Designing a nanobody against a Nitrosarchaeum protein

The target is the Nitrosopumilus output domain-containing protein from Nitrosarchaeum.

Target sequence: MRDFESGQSQKKYQDTISQTIETSLIDLYGINGYKSIIQAMMKECDKSEKEITGNYELFSSMIQRIFGKIGDSKILEPIKMEINKIQDINMISQT

Starting nanobody, numbered sequentially along its chain: DVQLQESGGGSVQAGGSLTLSCTASGLGLDFFNMGWYRQAPGKERELIATIYLNVLTEYKDSVQGRFIITRDNTGDNTKSTVTLQMNRLKPEDTAVYYCNTRYWSEGRSTWGQGTRVTVSS

Predicted structure:
């Protein structure tokens, strides 16, 4: 795979993860809940919304930091299946 | 240097309701997580309700279904108002009630003076 095409695949992956997180959190907690979570994360990180939501490892670590254990059961677990599907697709496309 | 002020306490008969309010303010602080605590005579202070941002709530079993924590999320993060609606009150709920704010559960804030709730049989 060419480096240019690998870059496109990684950007598509990051955009898909970001859209999935946004949609899922809005479905769970409304637009105001989503905004509150992301604003808290942006204040803690020197990063944009897309940089946070496009990086699932960073996003999940920030959820655990802000919410602790309840973040696992109430936020991360409900979105885990959709995230796993996207991660599995991305891993296959790199083989 | 967070300033906390609790209000709304009083005396009520068992089965009654009260609404407590907590105003938190401080320069340069965001109040991400807020909690209500209570301390009955001769007991240690206990956490009874938490609100995480404006997103999630968590309750101690003894108040689950009877108490409701809510907060004002209207964009001024230098001031925060959190309420505790207390329904179906029991004599066992008699305590001084405190609010506290936490930055990520690891932050520190000073305790307010509390507001006294007395529930008579």
């Amino acid at each position: 795979m060419r480096d240019f095409e690998s870059g496109q695949s990684q950007k598509k992956y990051q955009d898909t993860i970001s859209q999935t997180i946004e949609t899922s959190l809005i479905d769970l907690y409304g637009i105001n809940g989503y905004k509150s979570i992301i604003q808290a994360m942006m204040k803690e990180c020197d990063k944009s919304e897309k940089e946070i939501t496009g990086n699932y490892e960073l996003f999940s670590s920030m959820i655990q930091r802000i919410f602790g254990k309840i973040g696992d059961s109430k936020i991360l677990e409900p979105i885990k299946m959709e995230i796993n599907k996207i991660q599995d697709i991305n891993m296959i496309s790199q083989t | 240097d967070v300033q906390l002020q609790e209000s709304g306490g009083g005396s009520v008969q068992a089965g009654g309701s009260l609404t407590l309010s907590c105003t938190a303010s401080g320069l340069g602080l965001d109040f991400f997580n807020m909690g209500w605590y209570r301390q009955a005579p001769g007991k240690e202070r206990e956490l009874i309700a938490t609100i995480y941002l404006n997103v999630l709530t968590e309750y101690k079993d003894s108040v689950q279904g009877r108490f409701i924590i809510t907060r004002d999320n209207t964009g001024d993060n230098t001031k925060s108002t959190v309420t505790l609606q207390m329904n179906r009150l029991k004599p066992e709920d008699t305590a001084v009630y405190y609010c506290n704010t936490r930055y990520w559960s690891e932050g520190r804030s000073t305790w307010g003076q509390g507001t006294r709730v007395t529930v008579s049989s």

All structures and binding outcomes here are computed predictions, untested by experiment.

1. Problem: Tag the predicted binding of the N33D, T57E variant as better, worse or tied with the starting design. Solution: Far worse, with no reliable bound pose. Binder Asn33 originally hydrogen-bonds to the backbone of target Ile66, while Thr57 only grazes target Ile70. New negative charges may be costly beside these nonpolar residues. The starting design remains the current lead.

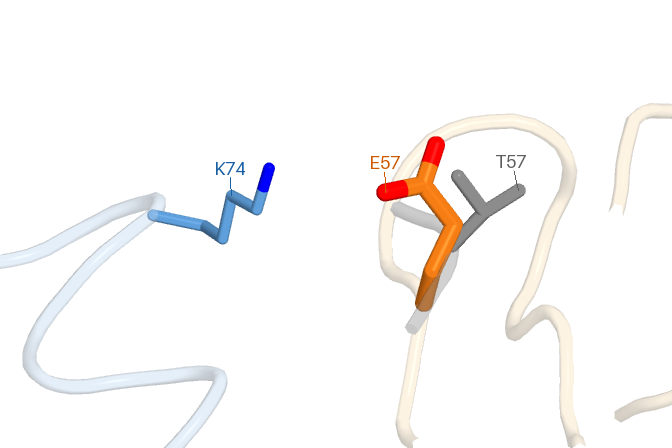
T57E near target Lys74, with the old side chain gray, the new one orange and the target blue. In every panel, a dashed line is a polar contact in that particular model; some don't hold up in repeat predictions, and the text doesn't count them.

2. Problem: Do D30N and N54G compromise predicted binding? Solution: Yes, they do. The binder loses the salt bridge from Asp30 to target Lys43 and the hydrogen bond from Asn54 to target Ser36. Its Leu53 also leaves target Ile37 and Ala40. Binder Phe31 picks up Ala40, apparently too little to compensate.

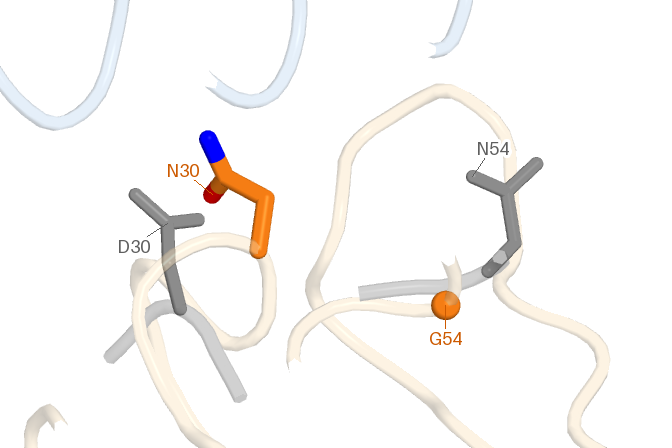
D30N and N54G, with the old binder overlaid on the new pose.

3. Problem: True or false: with L56W and W104Y, the nanobody is expected to bind less well than the current lead. Solution: True, far less well, and no convincing complex emerges. In the lead, Leu56 nestles among target Tyr29, Phe67, Lys74 and Ile75, where tryptophan may be too large. The simultaneous loss of binder Trp104 could also be responsible.

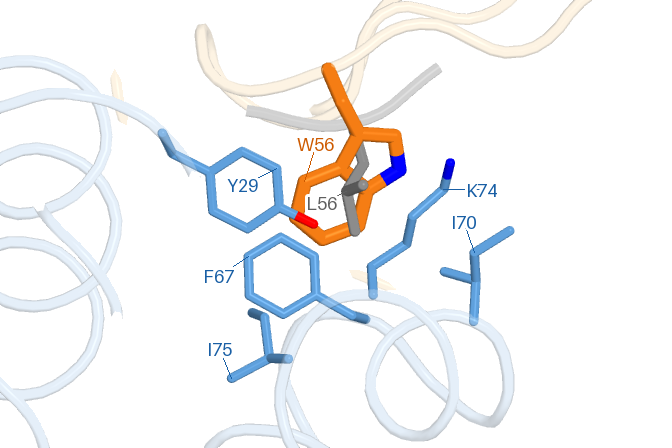
L56W among target Tyr29, Phe67, Ile70, Lys74 and Ile75.

4. Problem: Would L56K with W104Y make modeled binding worse or better? Solution: Much worse, with no dependable pose. Lysine brings charge into the largely nonpolar site of binder Leu56. The lead's Trp104 covers target Ala40, Glu44, Arg65 and Ile66 and hydrogen-bonds to Glu44, a reach tyrosine may lack. Neither W104Y variant isolates that change.

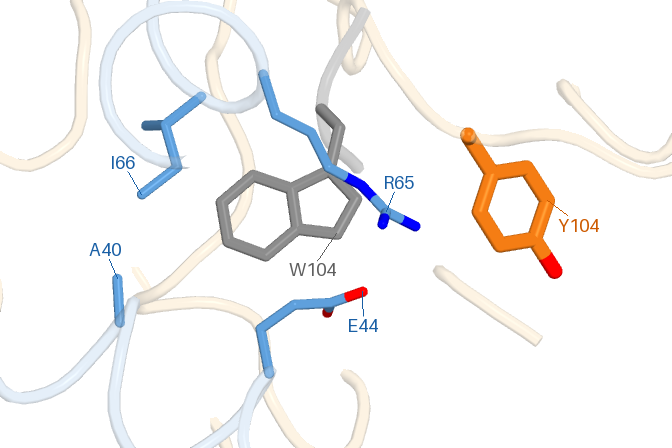
W104Y overlaid on the earlier pose, with target Ala40, Glu44, Arg65 and Ile66.

5. Problem: Is the prediction for F32D with L56I better, worse or a tie? Solution: Better, and this becomes the current lead. Binder Ile56 keeps leucine's partners and adds target Ile70, suggesting that its branching fits well. Binder position 32 makes no lasting contact before or after, but may contribute indirectly. Elsewhere, the binder's Phe31 gains target Ala40 and its Asp30 loses the salt bridge to target Lys43.

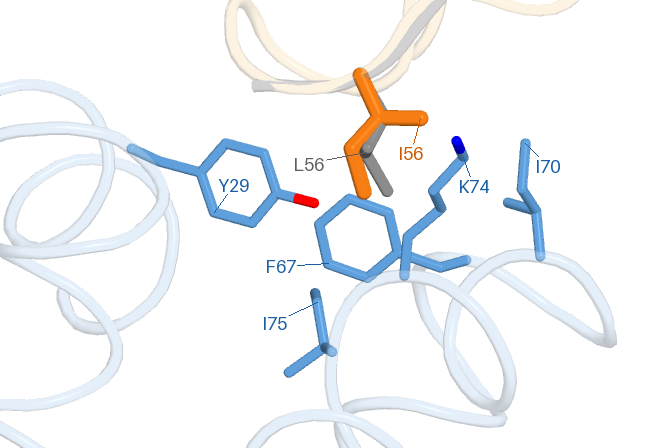
L56I among target Tyr29, Phe67, Ile70, Lys74 and Ile75.

6. Problem: Say whether L29V and N33H compromise predicted binding. Solution: They strengthen it, and both are carried forward. Binder His33 retains the hydrogen bond to the backbone of target Ile66 and now also rests against Ile66 and Phe67. Its ring plausibly adds packing without sacrificing polarity. Binder position 29 has no steady contact either way, though its effect cannot be separated.

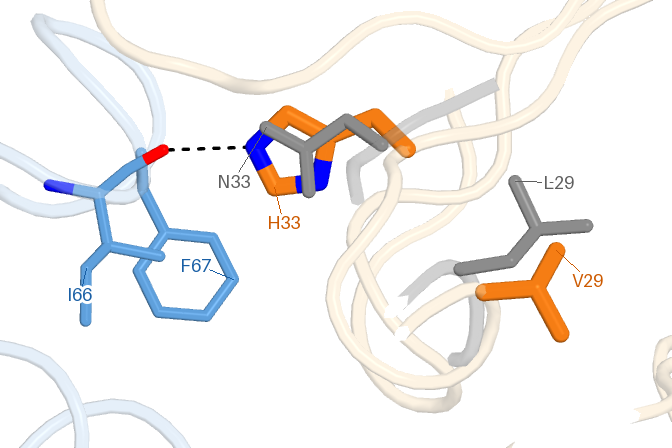
N33H and L29V, with target Ile66 and Phe67.

7. Problem: True or false: L53W with V55Y is predicted to bind less well than the current lead. Solution: True, by a wide margin, leaving no credible pose. The lead's Leu53 touches target Phe67, and its Val55 lies against target Tyr29, Gly33 and Ile37. Glycine lets a neighbor approach a helix closely, so two large aromatics may crowd this surface.

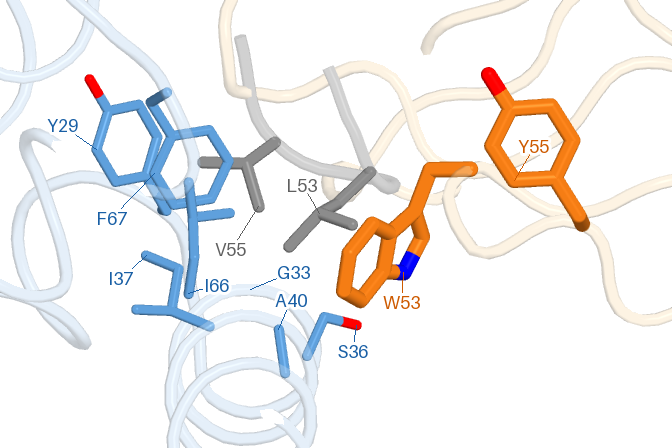
L53W and V55Y, with target residues including Gly33, Ile37 and Phe67.

8. Problem: Would Y52H and L53F worsen or improve expected binding? Solution: They worsen it greatly, and the binder cannot be placed reliably. In the lead, Tyr52 lies against target Phe67 and Ile70, with Leu53 sharing Phe67. Histidine offers less nonpolar surface and phenylalanine needs more room, so either could spoil the fit.

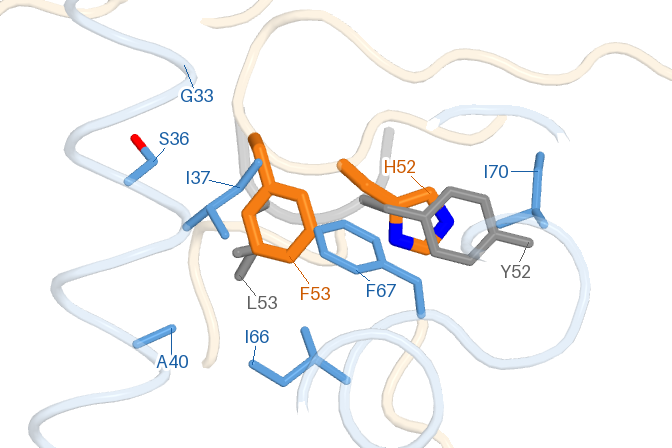
Y52H and L53F overlaid on the earlier pose, near target Ile37, Phe67 and Ile70.

9. Problem: Rate the F31Q, V55F variant as better, worse or tied. Solution: It is predicted to be far worse. Binder Phe31 contacts target Gln39, Ala40 and Lys43, whereas glutamine merely brushes Lys43. Binder Phe55 keeps valine's partners, and the binder's Leu53 and Trp104 even gain contacts. Lost packing at position 31 may matter, but the contacts do not fully explain so large a drop.

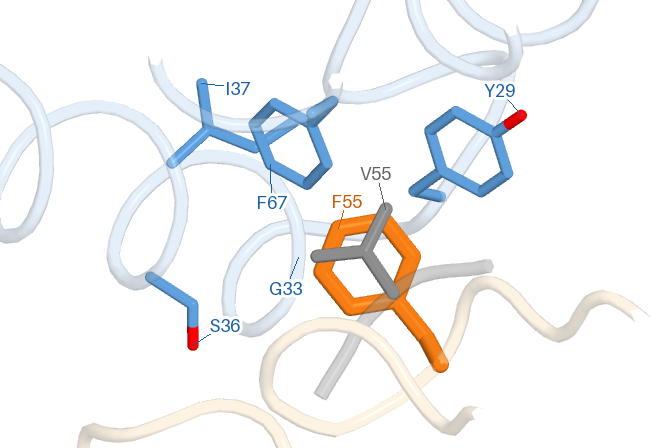
V55F beside target Tyr29, Gly33, Ser36, Ile37 and Phe67.

10. Problem: Do H33F and I56D compromise modeled binding? Solution: Yes, severely, with no trustworthy complex. Phenylalanine's side chain cannot replace the hydrogen bond from binder His33 to target Ile66. Aspartate puts charge where binder Ile56 meets the target's nonpolar Phe67, Ile70 and Ile75, probably a costly place to shed water.

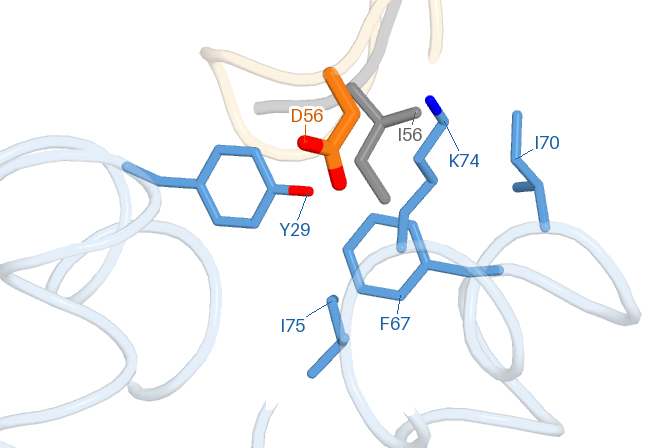
I56D overlaid on the earlier pose, near target Tyr29, Phe67, Ile70, Lys74 and Ile75.

11. Problem: True or false: N54T with I56L falls short of the current lead in predicted binding. Solution: True, it is expected to bind less well. Binder Thr54, like asparagine, only skims target Gly33 and Ser36, now also grazing Asn32. Binder Leu56 keeps all of isoleucine's partners. The contacts leave the decline unexplained, though a preference for isoleucine would agree with variant 5.

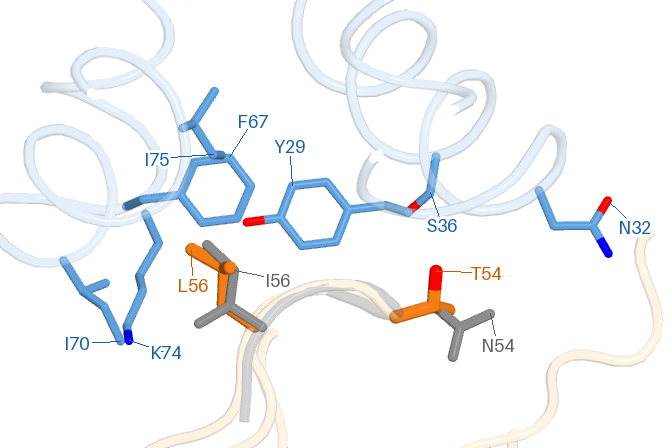
I56L and N54T, with target residues including Tyr29, Ser36 and Ile70.

12. Problem: Would L53F with E58P make predicted binding worse or better? Solution: Far worse, without a settled pose. The lead's Leu53 touches target Phe67 and its Glu58 touches target Ile70. Proline may distort the backbone, or phenylalanine may be too bulky. L53F also appears in variant 8, but neither variant tests it alone.

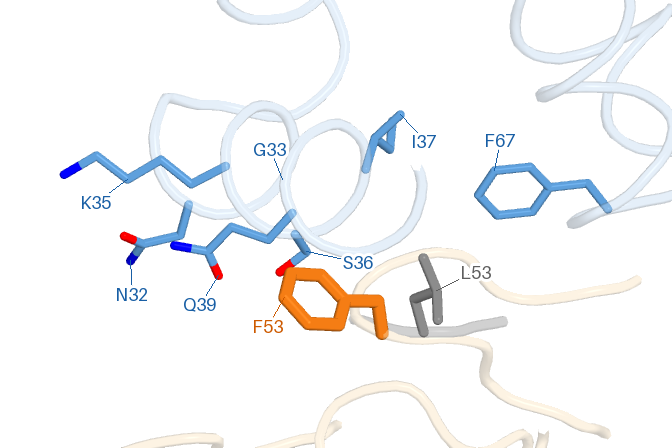
L53F overlaid on the earlier pose, near target Ser36, Ile37 and Phe67.

13. Problem: Tag the Y52P, V55G variant as better, worse or tied. Solution: Far worse in the prediction, which finds no convincing arrangement. The binder gives up its ring against target Phe67 and Ile70 and its valine against target Tyr29, Gly33 and Ile37. Besides removing nonpolar surface, proline and glycine may reshape the binder's CDR2 loop.

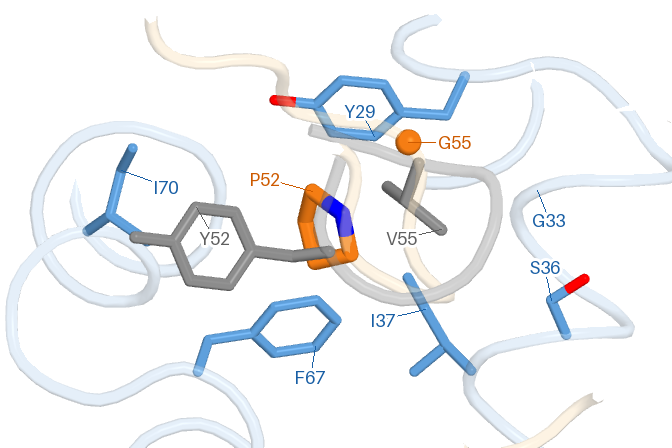
Y52P and V55G overlaid on the earlier pose, near target Tyr29, Ile37, Phe67 and Ile70.

14. Problem: Say whether F31H and V55I compromise expected binding. Solution: Yes, they weaken it. Binder His31 keeps target Ala40 and Lys43 but loses Gln39, while binder Ile55 adds target Phe67 to valine's partners. An extra contact need not help: isoleucine may fit too tightly, or histidine may pack less well than phenylalanine.

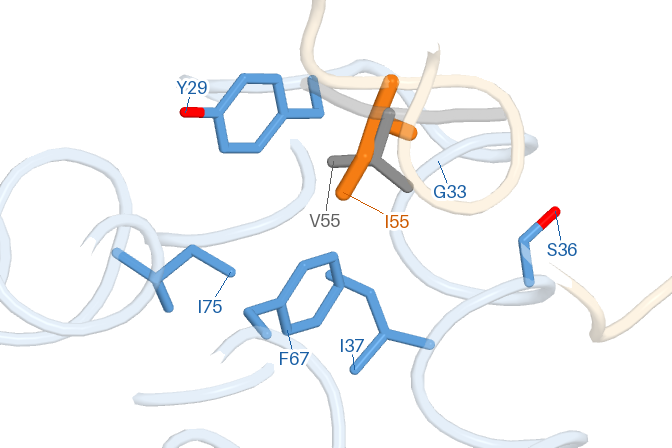
V55I, with target residues including Tyr29, Gly33, Ile37 and Phe67.

15. Problem: True or false: I56R with Y103F is modeled to bind less well than the current lead. Solution: True, far less well, and the pose becomes uncertain. Arginine brings a long, charged side chain to the mostly nonpolar site of binder Ile56, where target Lys74 may repel it. Phenylalanine lacks the hydroxyl that lets binder Tyr103 hydrogen-bond to target Glu44.

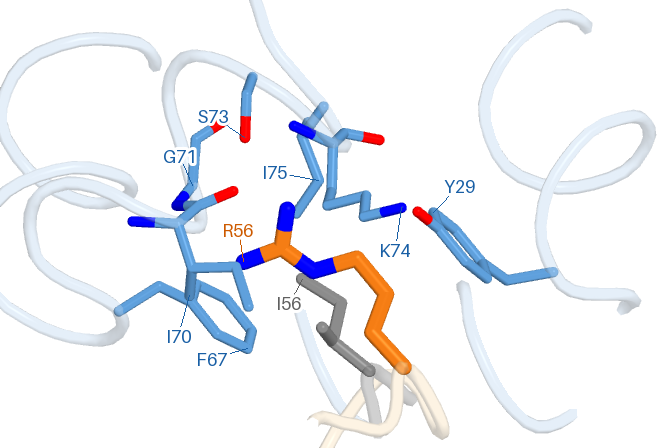
I56R overlaid on the earlier pose, near target Tyr29, Phe67, Ile70 and Lys74.

16. Problem: Would G28D and Y103N worsen or improve predicted binding? Solution: They improve it, and both join the current lead. Where glycine makes no steady contact, binder Asp28 forms a salt bridge with target Lys43, and binder Asp30 regains its own. The binder's Phe31 shifts from target Gln39 and Ala40 to Glu44, while its Asn103 loses tyrosine's hydrogen bond to Glu44. The charge pairing plausibly outweighs that loss, though neither change is tested alone.

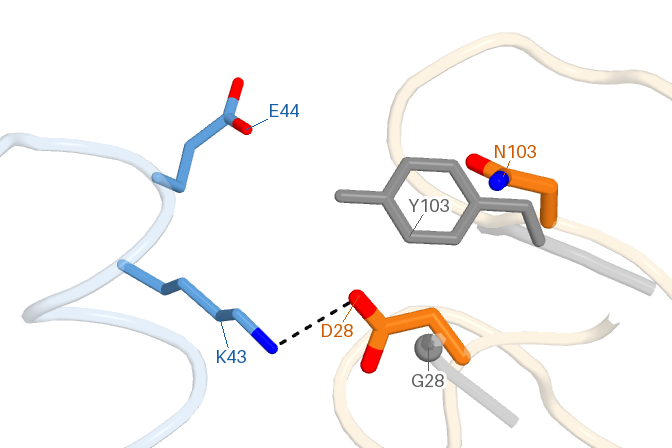
G28D and Y103N, with target Lys43 and Glu44.

17. Problem: Is the prediction for V55D with S105G better, worse or a tie? Solution: Far worse, with no reliable complex. Aspartate probably suits target Tyr29, Gly33 and Ile37 poorly compared with nonpolar valine. The lead's Ser105 hydrogen-bonds to target Glu44 and, through its backbone, to target Arg65. Glycine removes the hydroxyl and may loosen that loop.

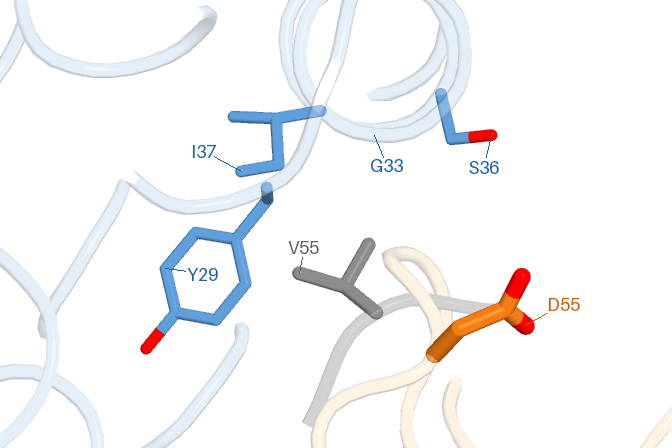
V55D overlaid on the earlier pose, with target Tyr29, Gly33, Ser36 and Ile37.

18. Problem: Do L53H and V55S compromise computed binding? Solution: Yes, greatly, and no clear binding mode remains. The lead's Leu53 rests on target Ile66 and Phe67, and its Val55 on target Tyr29, Gly33 and Ile37. Both replacements are more polar and likely gain less from burial there.

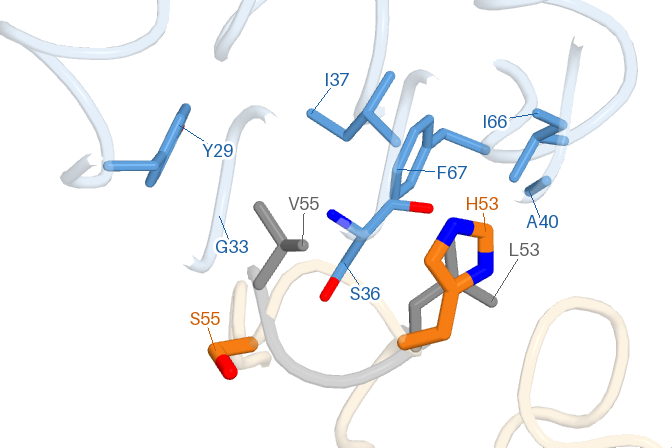
L53H and V55S overlaid on the earlier pose, near target Tyr29, Ile37, Ile66 and Phe67.

19. Problem: True or false: with L53R and V55T, predicted binding falls below that of the current lead. Solution: True, far below, with no dependable pose. Threonine keeps valine's shape but brings a hydroxyl toward target Tyr29 and Ile37. Arginine replaces leucine's contact on target Ile66 and Phe67 with length and charge. Either mismatch could contribute.

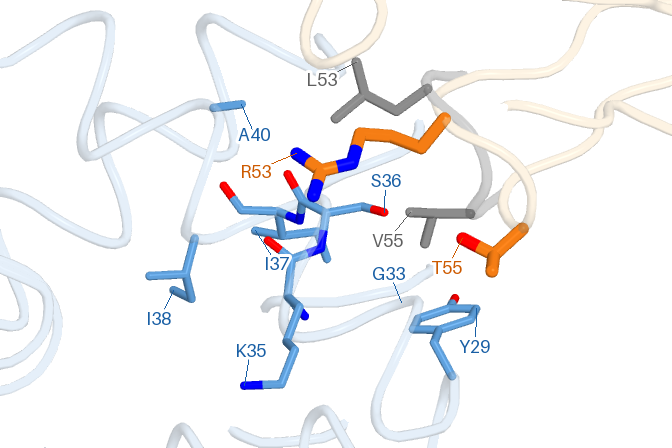
L53R and V55T overlaid on the earlier pose, near target Tyr29, Gly33, Ile37 and Ala40.

The best design is variant 16, which carries G28D, L29V, F32D, N33H, L56I and Y103N. It is predicted to bind far better than the start, through a confidently modeled interface.

Final sequence: DVQLQESGGGSVQAGGSLTLSCTASGLDVDFDHMGWYRQAPGKERELIATIYLNVITEYKDSVQGRFIITRDNTGDNTKSTVTLQMNRLKPEDTAVYYCNTRNWSEGRSTWGQGTRVTVSS

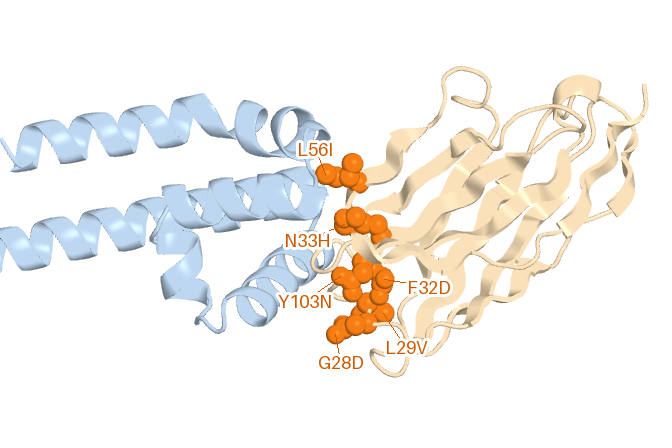
The final complex, with the target pale blue, the binder pale orange and side chains differing from the start as orange spheres.

The predictions favor a nonpolar CDR2 against the target's helices: binder Tyr52 on target Phe67 and Ile70, Leu53 on target Ile66 and Phe67, compact Val55 on target Tyr29, Gly33 and Ile37, and Ile56 among target Tyr29, Phe67, Ile70, Lys74 and Ile75. Binder Glu58 also touches target Ile70.

Around this core, they favor acidic binder residues at 28 and 30 for target Lys43, with binder Phe31 alongside, and a histidine at 33 that both packs and hydrogen-bonds to target Ile66. In CDR3, the broad ring of Trp104 covers target Glu44, Met62, Arg65 and Ile66, while binder Ser105 supplies hydrogen bonds. Because the changes come in pairs, single-position preferences remain inferences, but the predictions argue against charge, polarity or extra bulk at binder positions 53, 55 and 56, against new prolines or glycines in CDR2, and against shrinking Trp104.